Mutating a nanobody against a DUF3037 protein

The starting design is a 112-residue nanobody set against a DUF3037 domain-containing protein from Gammaproteobacteria, possibly just one domain of it. Every structure and outcome here comes from computational prediction, with no assay behind it.

Target sequence: MKNLVRYSVIRFMPFAETQEFANVGIVIHAPHIGSVLFKLANKRFSRVTQFFDDLDGQLYANAIEMFWHELQRVQDFAKNMRGKELAAFMDEVTRQREGFLTFSETAVLLTSESLETVLEMLFQQYVGRSFNTKEHRETLRVLI

Starting nanobody: EVQLVESGGGLVQAGGSLRLSCVASGINFDGEFTAWYRQPPGNERDWVATILTFFILYADSVKGRFTVSRDNAKNTLYLQMNSLEPEDTATYYCWDSEGKIWGQGTLVTVSS

Here is the predicted structure of the unmutated complex.
């Protein structure tokens, strides 16, 4: 059986004027199941902190830690939501806001894999090295 | 003992405004999440708004009309309701994640 999974990419964008960003996480939800999962890069993700080497050394680490706690609150709050209610709630969660961490527009996929497997696949695709090691590095260099 | 007490409900004309309050005792609102729900007559409770640490979240049906806020010094959650419509008629409840409790509710009736 395939299920609809909705997801957003979490981006670290410390410079609004240049809109340079690095992908640092994934959040997903499956309305029919009523589940929200997320994964964030380590708060000591040295490639990102070296990419933005002019920043305060704790800026990224603090942003990631704060966002991790907030996403846990989102996950806990959403435990009893499903269907249209969950989708609308997560659209509100992922809307654009001021801040160093933002969400991409919500995307959709249809899958028979577990949500945990989907989360790991998306994290590897957008954040990790296994799908795009060379392309990922070239993309970061271009965005500088 | 942990308790949430809602107040501020009443009868109001369509297009009017009300401000609801939820006072907590036995717990603090700061640092966790709190929410407003509503239960229209004969229906289940619907989510209205949630205040987390950084995110303030609204249901589509109330965006732009309702504002949630929190005064940590008074340990009070507020819901400012503007441009009220008859569909907003419901008993309004606050919820707190730390105490995992509901308040007793406050009735809002919006007449046309």
């Amino acid at each position: 059986m395939k299920n609809l999974v909705r997801y957003s990419v979490i981006r670290f964008m410390p410079f609004a004027e240049t809109q340079e960003f690095a992908n640092v996480g994934i959040v997903i939800h499956a309305p029919h199941i009523g589940s929200v999962l997320f994964k964030l890069a380590n708060k000591r993700f040295s490639r990102v902190t070296q990419f933005f080497d002019d920043l305060d050394g704790q800026l990224y680490a603090n942003a990631i830690e704060m966002f991790w706690h907030e996403l846990q609150r989102v996950q806990d709050f959403a435990k009893n939501m499903r269907g249209k209610e969950l989708a609308a709630f997560m659209d509100e969660v992922t809307r654009q806001r001021e801040g160093f961490l933002t969400f991409s527009e919500t995307a959709v996929l249809l899958t028979s894999e577990s949500l945990e497997t989907v989360l790991e696949m998306l994290f590897q695709q957008y954040v990790g090295r296994s799908f795009n090691t060379k392309e990922h590095r070239e993309t970061l260099r271009v965005l500088i | 003992e942990v308790q949430l007490v809602e107040s501020g409900g009443g009868l109001v004309q369509a297009g009017g405004s009300l401000r609801l309050s939820c006072v907590a005792s036995g717990i603090n609102f700061d640092g966790e999440f709190t929410a407003w729900y509503r239960q229209p007559p004969g229906n289940e409770r619907d989510w209205v708004a949630t205040i987390l640490t950084f995110f303030i979240l609204y249901a589509d049906s109330v965006k732009g009309r309702f504002t949630v806020s929190r005064d940590n010094a008074k340990n009070t959650l507020y819901l400012q309701m503007n441009s009220l419509e008859p569909e907003d008629t419901a008993t309004y409840y606050c919820w707190d994640s730390e105490g995992k409790i509901w308040g007793q509710g406050t009735l809002v009736t919006v007449s046309s």

Residues are numbered sequentially along each chain, not by an antibody scheme. The binder lies on a largely helical face of the target. Its CDR2 residues Leu52 to Phe55 gather around the target's Glu70, while its Leu57, Tyr58 and Lys63 meet the target's Glu92. The binder's Phe33, Ala35, Tyr37, Trp47 and Thr50 surround the target's Phe77. Each round mutates the incumbent, the best design so far, and is judged against it.

Problem 1. The binder's Leu52, in CDR2, rests against the target's Glu70 and Arg73. What does p.Leu52Ala do?

Solution. The variant underperforms badly in silico, and no reliable binding pose emerges. Alanine is probably too short to cover the nonpolar stems of those charged side chains.

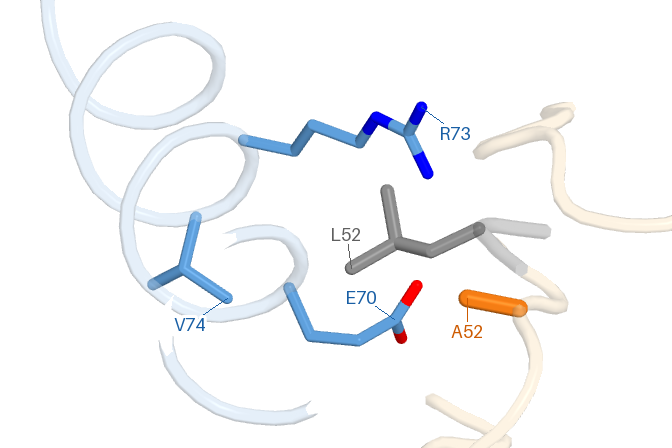
The p.Leu52Ala site beside target Glu70, Arg73 and Val74, with the old side chain gray, the new one orange and target residues blue. Throughout, dashed lines are the polar contacts of just the one model drawn; some don't hold up in repeat predictions, and the text doesn't count them.

Problem 2. With p.Leu52Val, a branched side chain replaces the leucine lying on target Glu70 and Arg73. How does it fare?

Solution. It is expected to be a far weaker binder, and its placement is uncertain. Valine is shorter and branches nearer the backbone, so hydrophobicity alone seems insufficient.

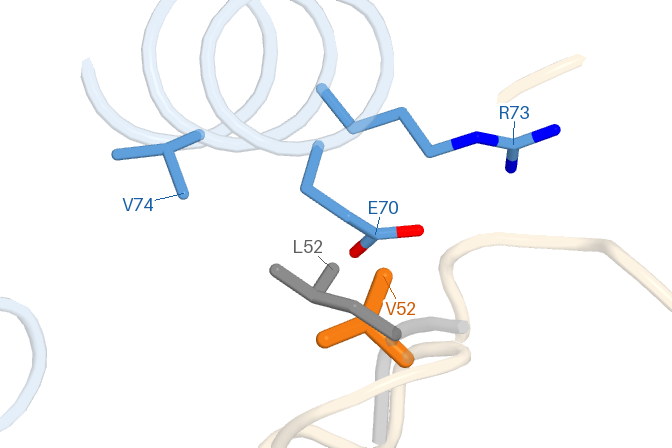
The p.Leu52Val mutation with target Glu70, Arg73 and Val74.

Problem 3. The binder's Thr53, in CDR2, hydrogen bonds to the target's Arg73 and, through the backbone, to Glu70. What follows from p.Thr53Asn?

Solution. In silico it underperforms by a wide margin and yields no dependable complex. Asparagine can also form hydrogen bonds, and the contacts do not explain the drop.

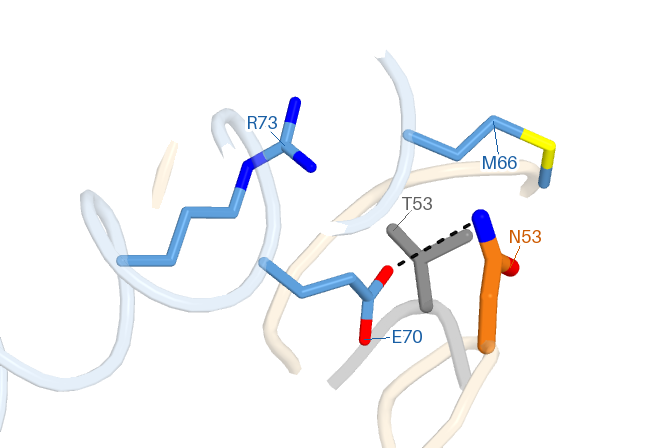
The p.Thr53Asn mutation near target Met66, Glu70 and Arg73.

Problem 4. The binder's Phe55, in CDR2, sits among the target's Phe67, Glu70, Val74, Val93, Arg97 and Phe103, with a backbone hydrogen bond to Glu70. What is the effect of p.Phe55Met?

Solution. This design outperforms in silico and becomes the incumbent. Met55 keeps the backbone bond and touches target Phe67, Glu70 and Phe103. Nearby, the binder's Thr53 adds a hydrogen bond to target Glu70, its Phe54 reaches target Phe67, and its Ile56 forms a backbone bond to target Arg97. A flexible hydrophobic chain may let the loop settle better than a rigid ring does.

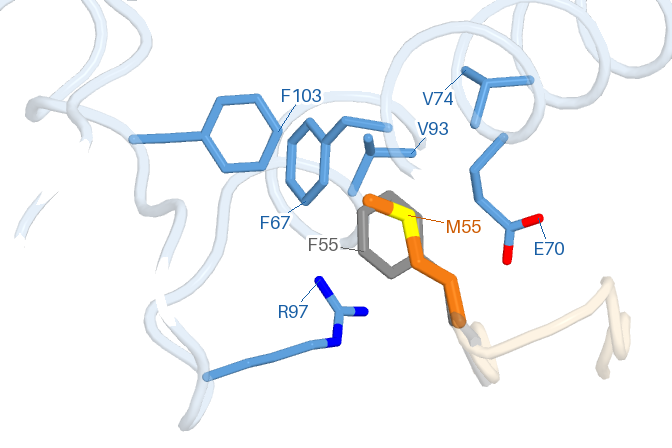
The p.Phe55Met mutation among target Phe67, Glu70, Val74, Val93, Arg97 and Phe103.

Problem 5. The binder's Thr53 now hydrogen bonds to target Glu70 and Arg73, besides its backbone bond to Glu70. How does p.Thr53Tyr compare?

Solution. The two perform about equally in silico, so the incumbent stays. Tyr53 retains the backbone bond and lies against target Arg73. That packing may compensate for the lost side-chain hydrogen bonds.

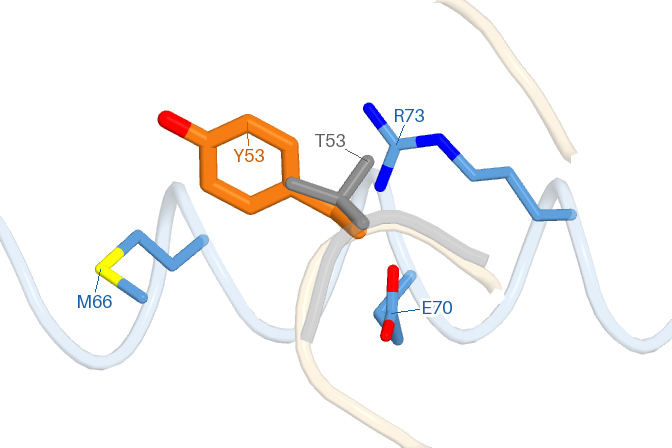
The p.Thr53Tyr mutation beside target Met66, Glu70 and Arg73.

Problem 6. The binder's Leu57, in CDR2, contacts the target's Phe89, Glu92 and Val93. What happens with p.Leu57Ala?

Solution. A much weaker binder is expected, with no trustworthy pose. A methyl group likely leaves the hydrophobic patch at target Phe89 and Val93 poorly covered.

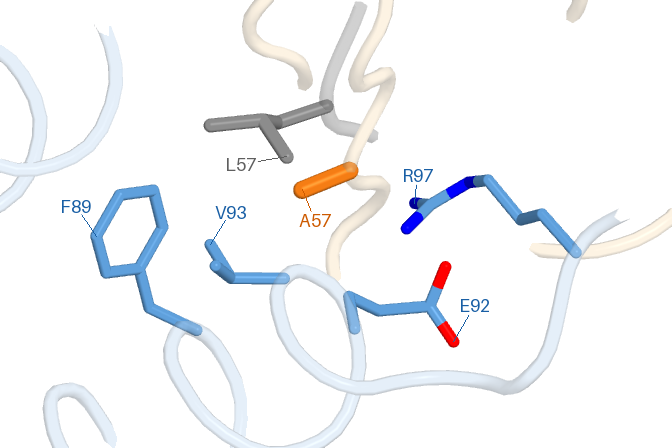
The p.Leu57Ala mutation facing target Phe89, Glu92, Val93 and Arg97.

Problem 7. The binder's Leu52 still leans on target Glu70 and Arg73. What comes of swapping in its isomer, p.Leu52Ile?

Solution. The variant heavily underperforms in silico and cannot be placed with confidence. Isoleucine matches leucine in size and hydrophobicity, which suggests that the position of the branch matters.

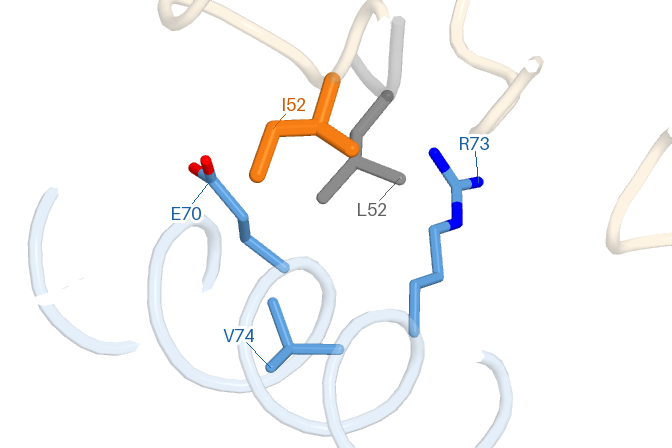
The p.Leu52Ile mutation next to target Glu70, Arg73 and Val74.

Problem 8. An acid takes the place of that leucine, against target Glu70 and Arg73, in p.Leu52Glu. What is the result?

Solution. It is expected to bind far more weakly, and no convincing arrangement is found. Glutamate could in principle pair with target Arg73, but it also brings like charge near Glu70 and gives up leucine's nonpolar shape.

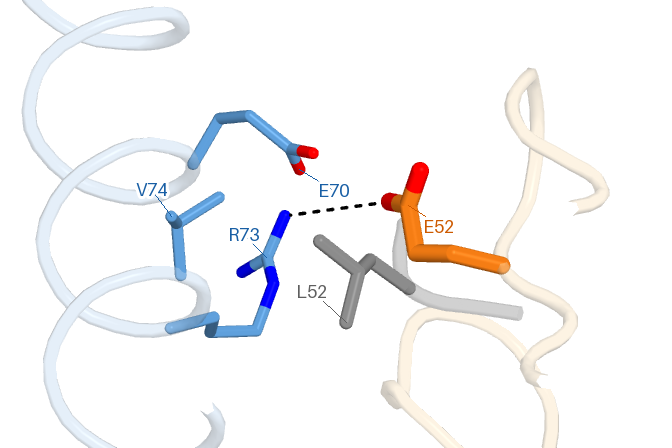
The p.Leu52Glu mutation alongside target Glu70, Arg73 and Val74.

Problem 9. The binder's Phe54, in CDR2, covers the target's Met66, Phe67 and Glu70 and makes a backbone hydrogen bond to Glu70. Where does p.Phe54Ser leave the design?

Solution. It underperforms sharply in silico, with its pose unresolved. Small, polar serine presumably cannot replace the ring's packing on target Met66 and Phe67.

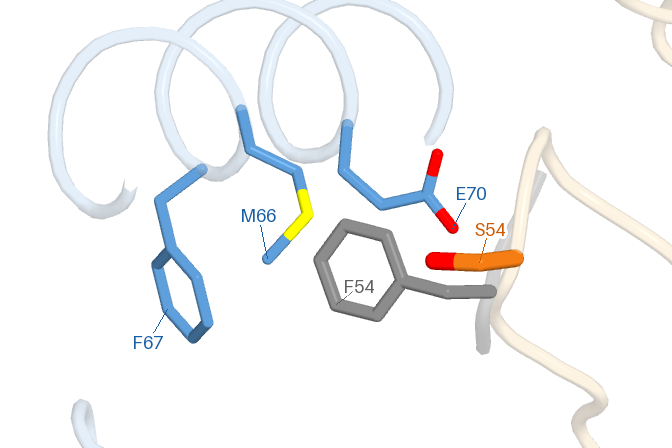
The p.Phe54Ser variant laid onto the earlier design's pose, with target Met66, Phe67 and Glu70.

Problem 10. The binder's Met55 touches target Phe67, Glu70 and Phe103 and bonds to Glu70 through the backbone. How does p.Met55Tyr perform?

Solution. The prediction is for a far weaker binder, without a reliable complex. Since the starting design accommodates phenylalanine here, the likely trouble is tyrosine's hydroxyl, which adds length and polarity in a largely hydrophobic pocket.

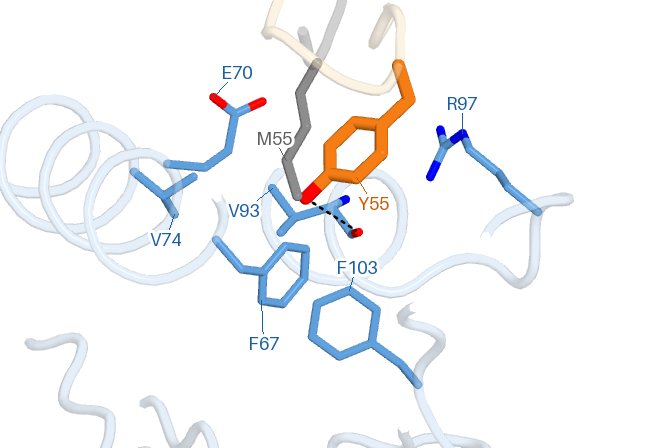
The p.Met55Tyr mutation amid target Phe67, Glu70, Val74, Val93, Arg97 and Phe103.

Problem 11. The binder's Phe33, in CDR1, lies against the target's Asp76 and Phe77. What does p.Phe33Leu bring?

Solution. It is expected to be a stronger binder, and the mutation joins p.Phe55Met in the incumbent. Leu33 keeps target Phe77 and trades Asp76 for Arg73. The binder's Trp95 now also meets target Phe77, and its Ile56 gains a backbone bond to target Arg95. The smaller side chain may let the binder close more snugly around the target's ring.

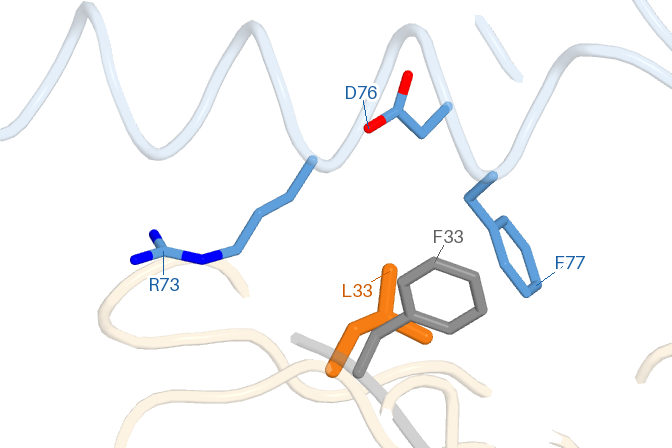
The p.Phe33Leu mutation with target Arg73, Asp76 and Phe77.

Problem 12. The binder's Ser97, in CDR3, has no consistent contact with the target. What changes with p.Ser97Asn?

Solution. The variant outperforms the incumbent in silico and replaces it. The binder's Asn97 hydrogen bonds to target Asp76 and rests on Phe77, while the binder's Lys100 gains a salt bridge to that aspartate. The longer amide apparently spans a gap that serine cannot.

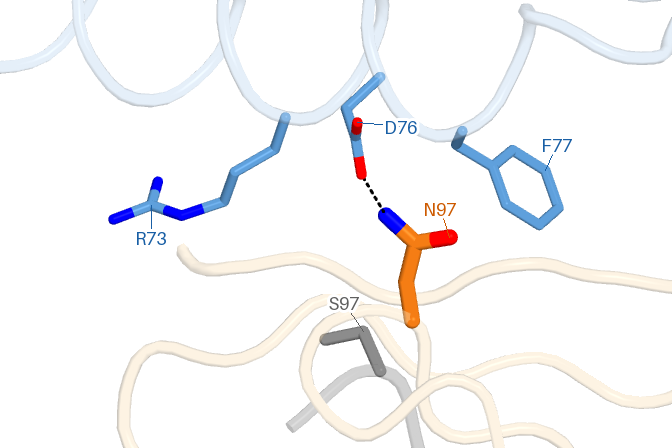
The p.Ser97Asn mutation near target Arg73, Asp76 and Phe77.

Problem 13. The binder's Tyr58, in CDR2, makes a backbone hydrogen bond to the target's Glu92. What is the outcome of p.Tyr58Pro?

Solution. Expected binding is about unchanged, and the incumbent keeps Tyr58. Proline, which has no backbone NH to donate, packs against target Glu92 instead, and the binder's Met55 loses touch with target Phe67. The hydrogen bond appears replaceable.

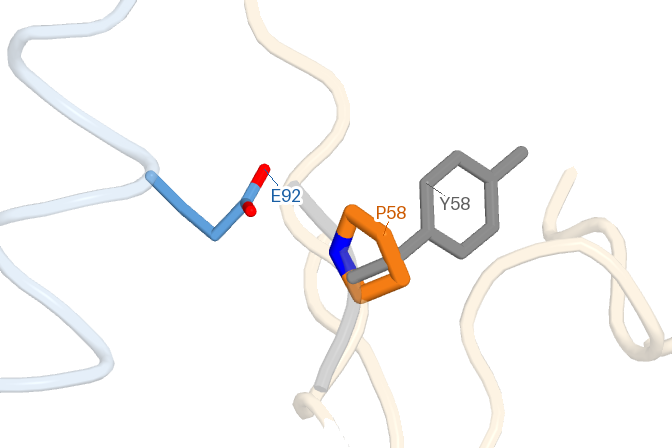
The p.Tyr58Pro mutation beside target Glu92.

Problem 14. The binder's Lys100, in CDR3, forms a salt bridge with the target's Asp76. How does p.Lys100Tyr turn out?

Solution. It underperforms in silico. Tyr100 finds no lasting partner. The binder also loses its Gly31 backbone bond to target Arg73, its Met55 contact with target Val93 and its Trp95 contact with target Phe77. Removing the charge pair plausibly loosens the wider interface.

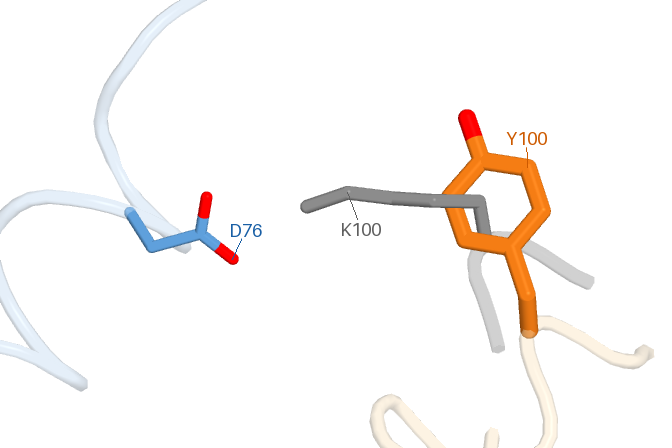
The p.Lys100Tyr mutation opposite target Asp76.

Problem 15. In the incumbent, the binder's Thr53 hydrogen bonds to target Glu70 through both backbone and side chain. What does p.Thr53Val, exchanging hydroxyl for methyl, do?

Solution. It roughly ties in silico and is not carried forward. Val53 keeps the backbone bond and leans on target Arg73, as tyrosine does. The hydroxyl therefore seems dispensable, which leaves the asparagine result, obtained in the starting design, unexplained.

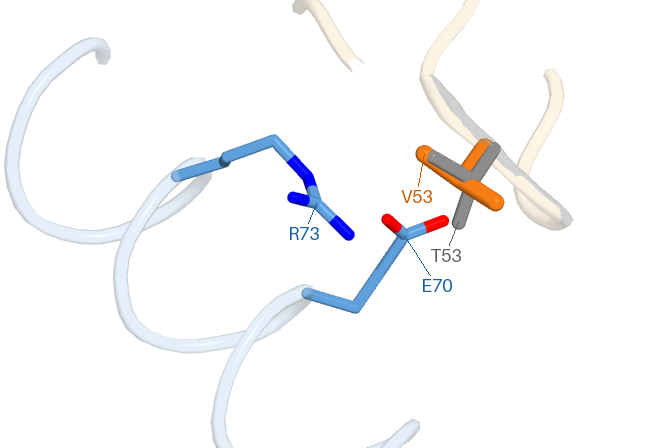
The p.Thr53Val mutation with target Glu70 and Arg73.

Problem 16. The binder's Met55 now contacts target Phe67, Glu70, Val93, Arg97 and Phe103, with its backbone bond to Glu70 intact. What follows from p.Met55Gly?

Solution. A far weaker binder is expected. Gly55 holds no steady contact, and the binder's Gly31 and Leu52 let go of target Arg73, as does its Phe54 of target Met66. The binder's Trp47 picks up packing and a backbone bond with target Glu85, and its Thr50 reaches target Phe89. The nanobody seems to shift once the pocket is empty, and the new contacts do not compensate.

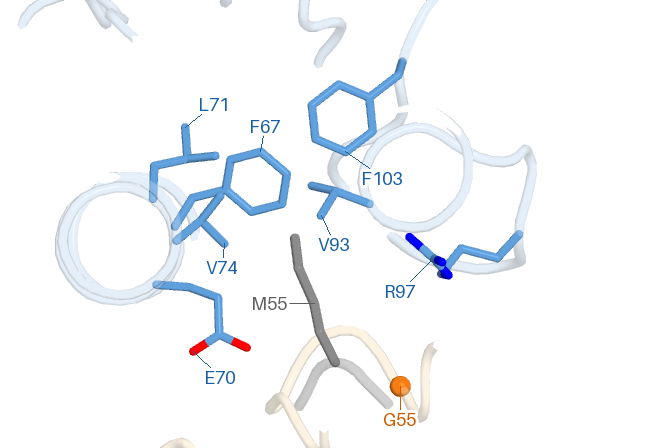
The p.Met55Gly mutation among target Phe67, Glu70, Leu71, Val74, Val93, Arg97 and Phe103.

Problem 17. A long, basic side chain replaces the binder's leucine on target Glu70 and Arg73 in p.Leu52Lys. How does it compare?

Solution. In silico it underperforms severely, giving no credible pose. Lysine might pair with target Glu70 but would also face Arg73. With both charges and the other aliphatic residues faring so poorly, leucine's particular nonpolar shape is the likeliest requirement.

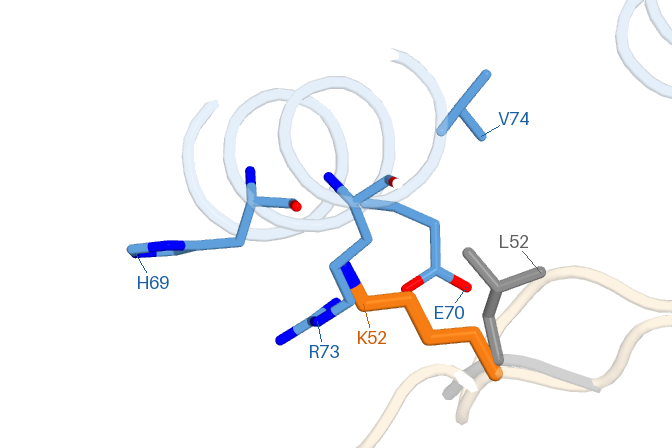
The p.Leu52Lys variant laid onto the earlier design's pose, with target His69, Glu70, Arg73 and Val74.

The best design overall is the one from round 12, carrying p.Phe33Leu + p.Phe55Met + p.Ser97Asn. It far outperforms the starting nanobody in silico, and its interface is predicted with confidence.

Final nanobody: EVQLVESGGGLVQAGGSLRLSCVASGINFDGELTAWYRQPPGNERDWVATILTFMILYADSVKGRFTVSRDNAKNTLYLQMNSLEPEDTATYYCWDNEGKIWGQGTLVTVSS

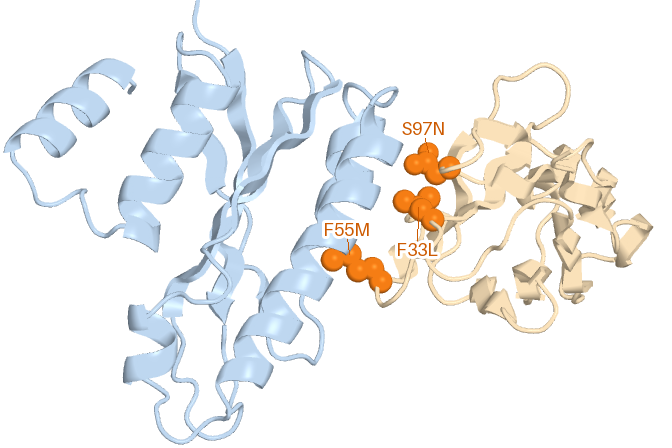
The whole final complex, with the target pale blue, the binder pale orange and the side chains that differ from the start as orange spheres.

For this target, the predictions favor a hydrophobic CDR2 wrapped around the target's Glu70 and held there by backbone hydrogen bonds. Binder position 52 wants leucine against target Glu70 and Arg73. Positions 54 and 57 appear to need sizeable nonpolar side chains: phenylalanine over target Met66 and Phe67, and leucine over target Phe89 and Val93. At binder position 55, flexible methionine suits the pocket by target Phe67, Val93 and Phe103 better than phenylalanine.

Around the target's Phe77, the predictions prefer leucine to phenylalanine at binder position 33, alongside the binder's Ala35, Tyr37, Trp47, Thr50 and Trp95. The neighboring target Asp76 is best served by polar partners, with asparagine at binder position 97 donating a hydrogen bond and lysine at 100 supplying positive charge.

The modelled interface leaves some freedom at binder position 53, which accepts tyrosine or valine, and at 58, which accepts proline, though none of these brings a gain. The binder changes it disfavors are shrinking, reshaping or charging Leu52, asparagine at 53, small residues at 54, 55 or 57, tyrosine at 55, and giving up the charge at 100.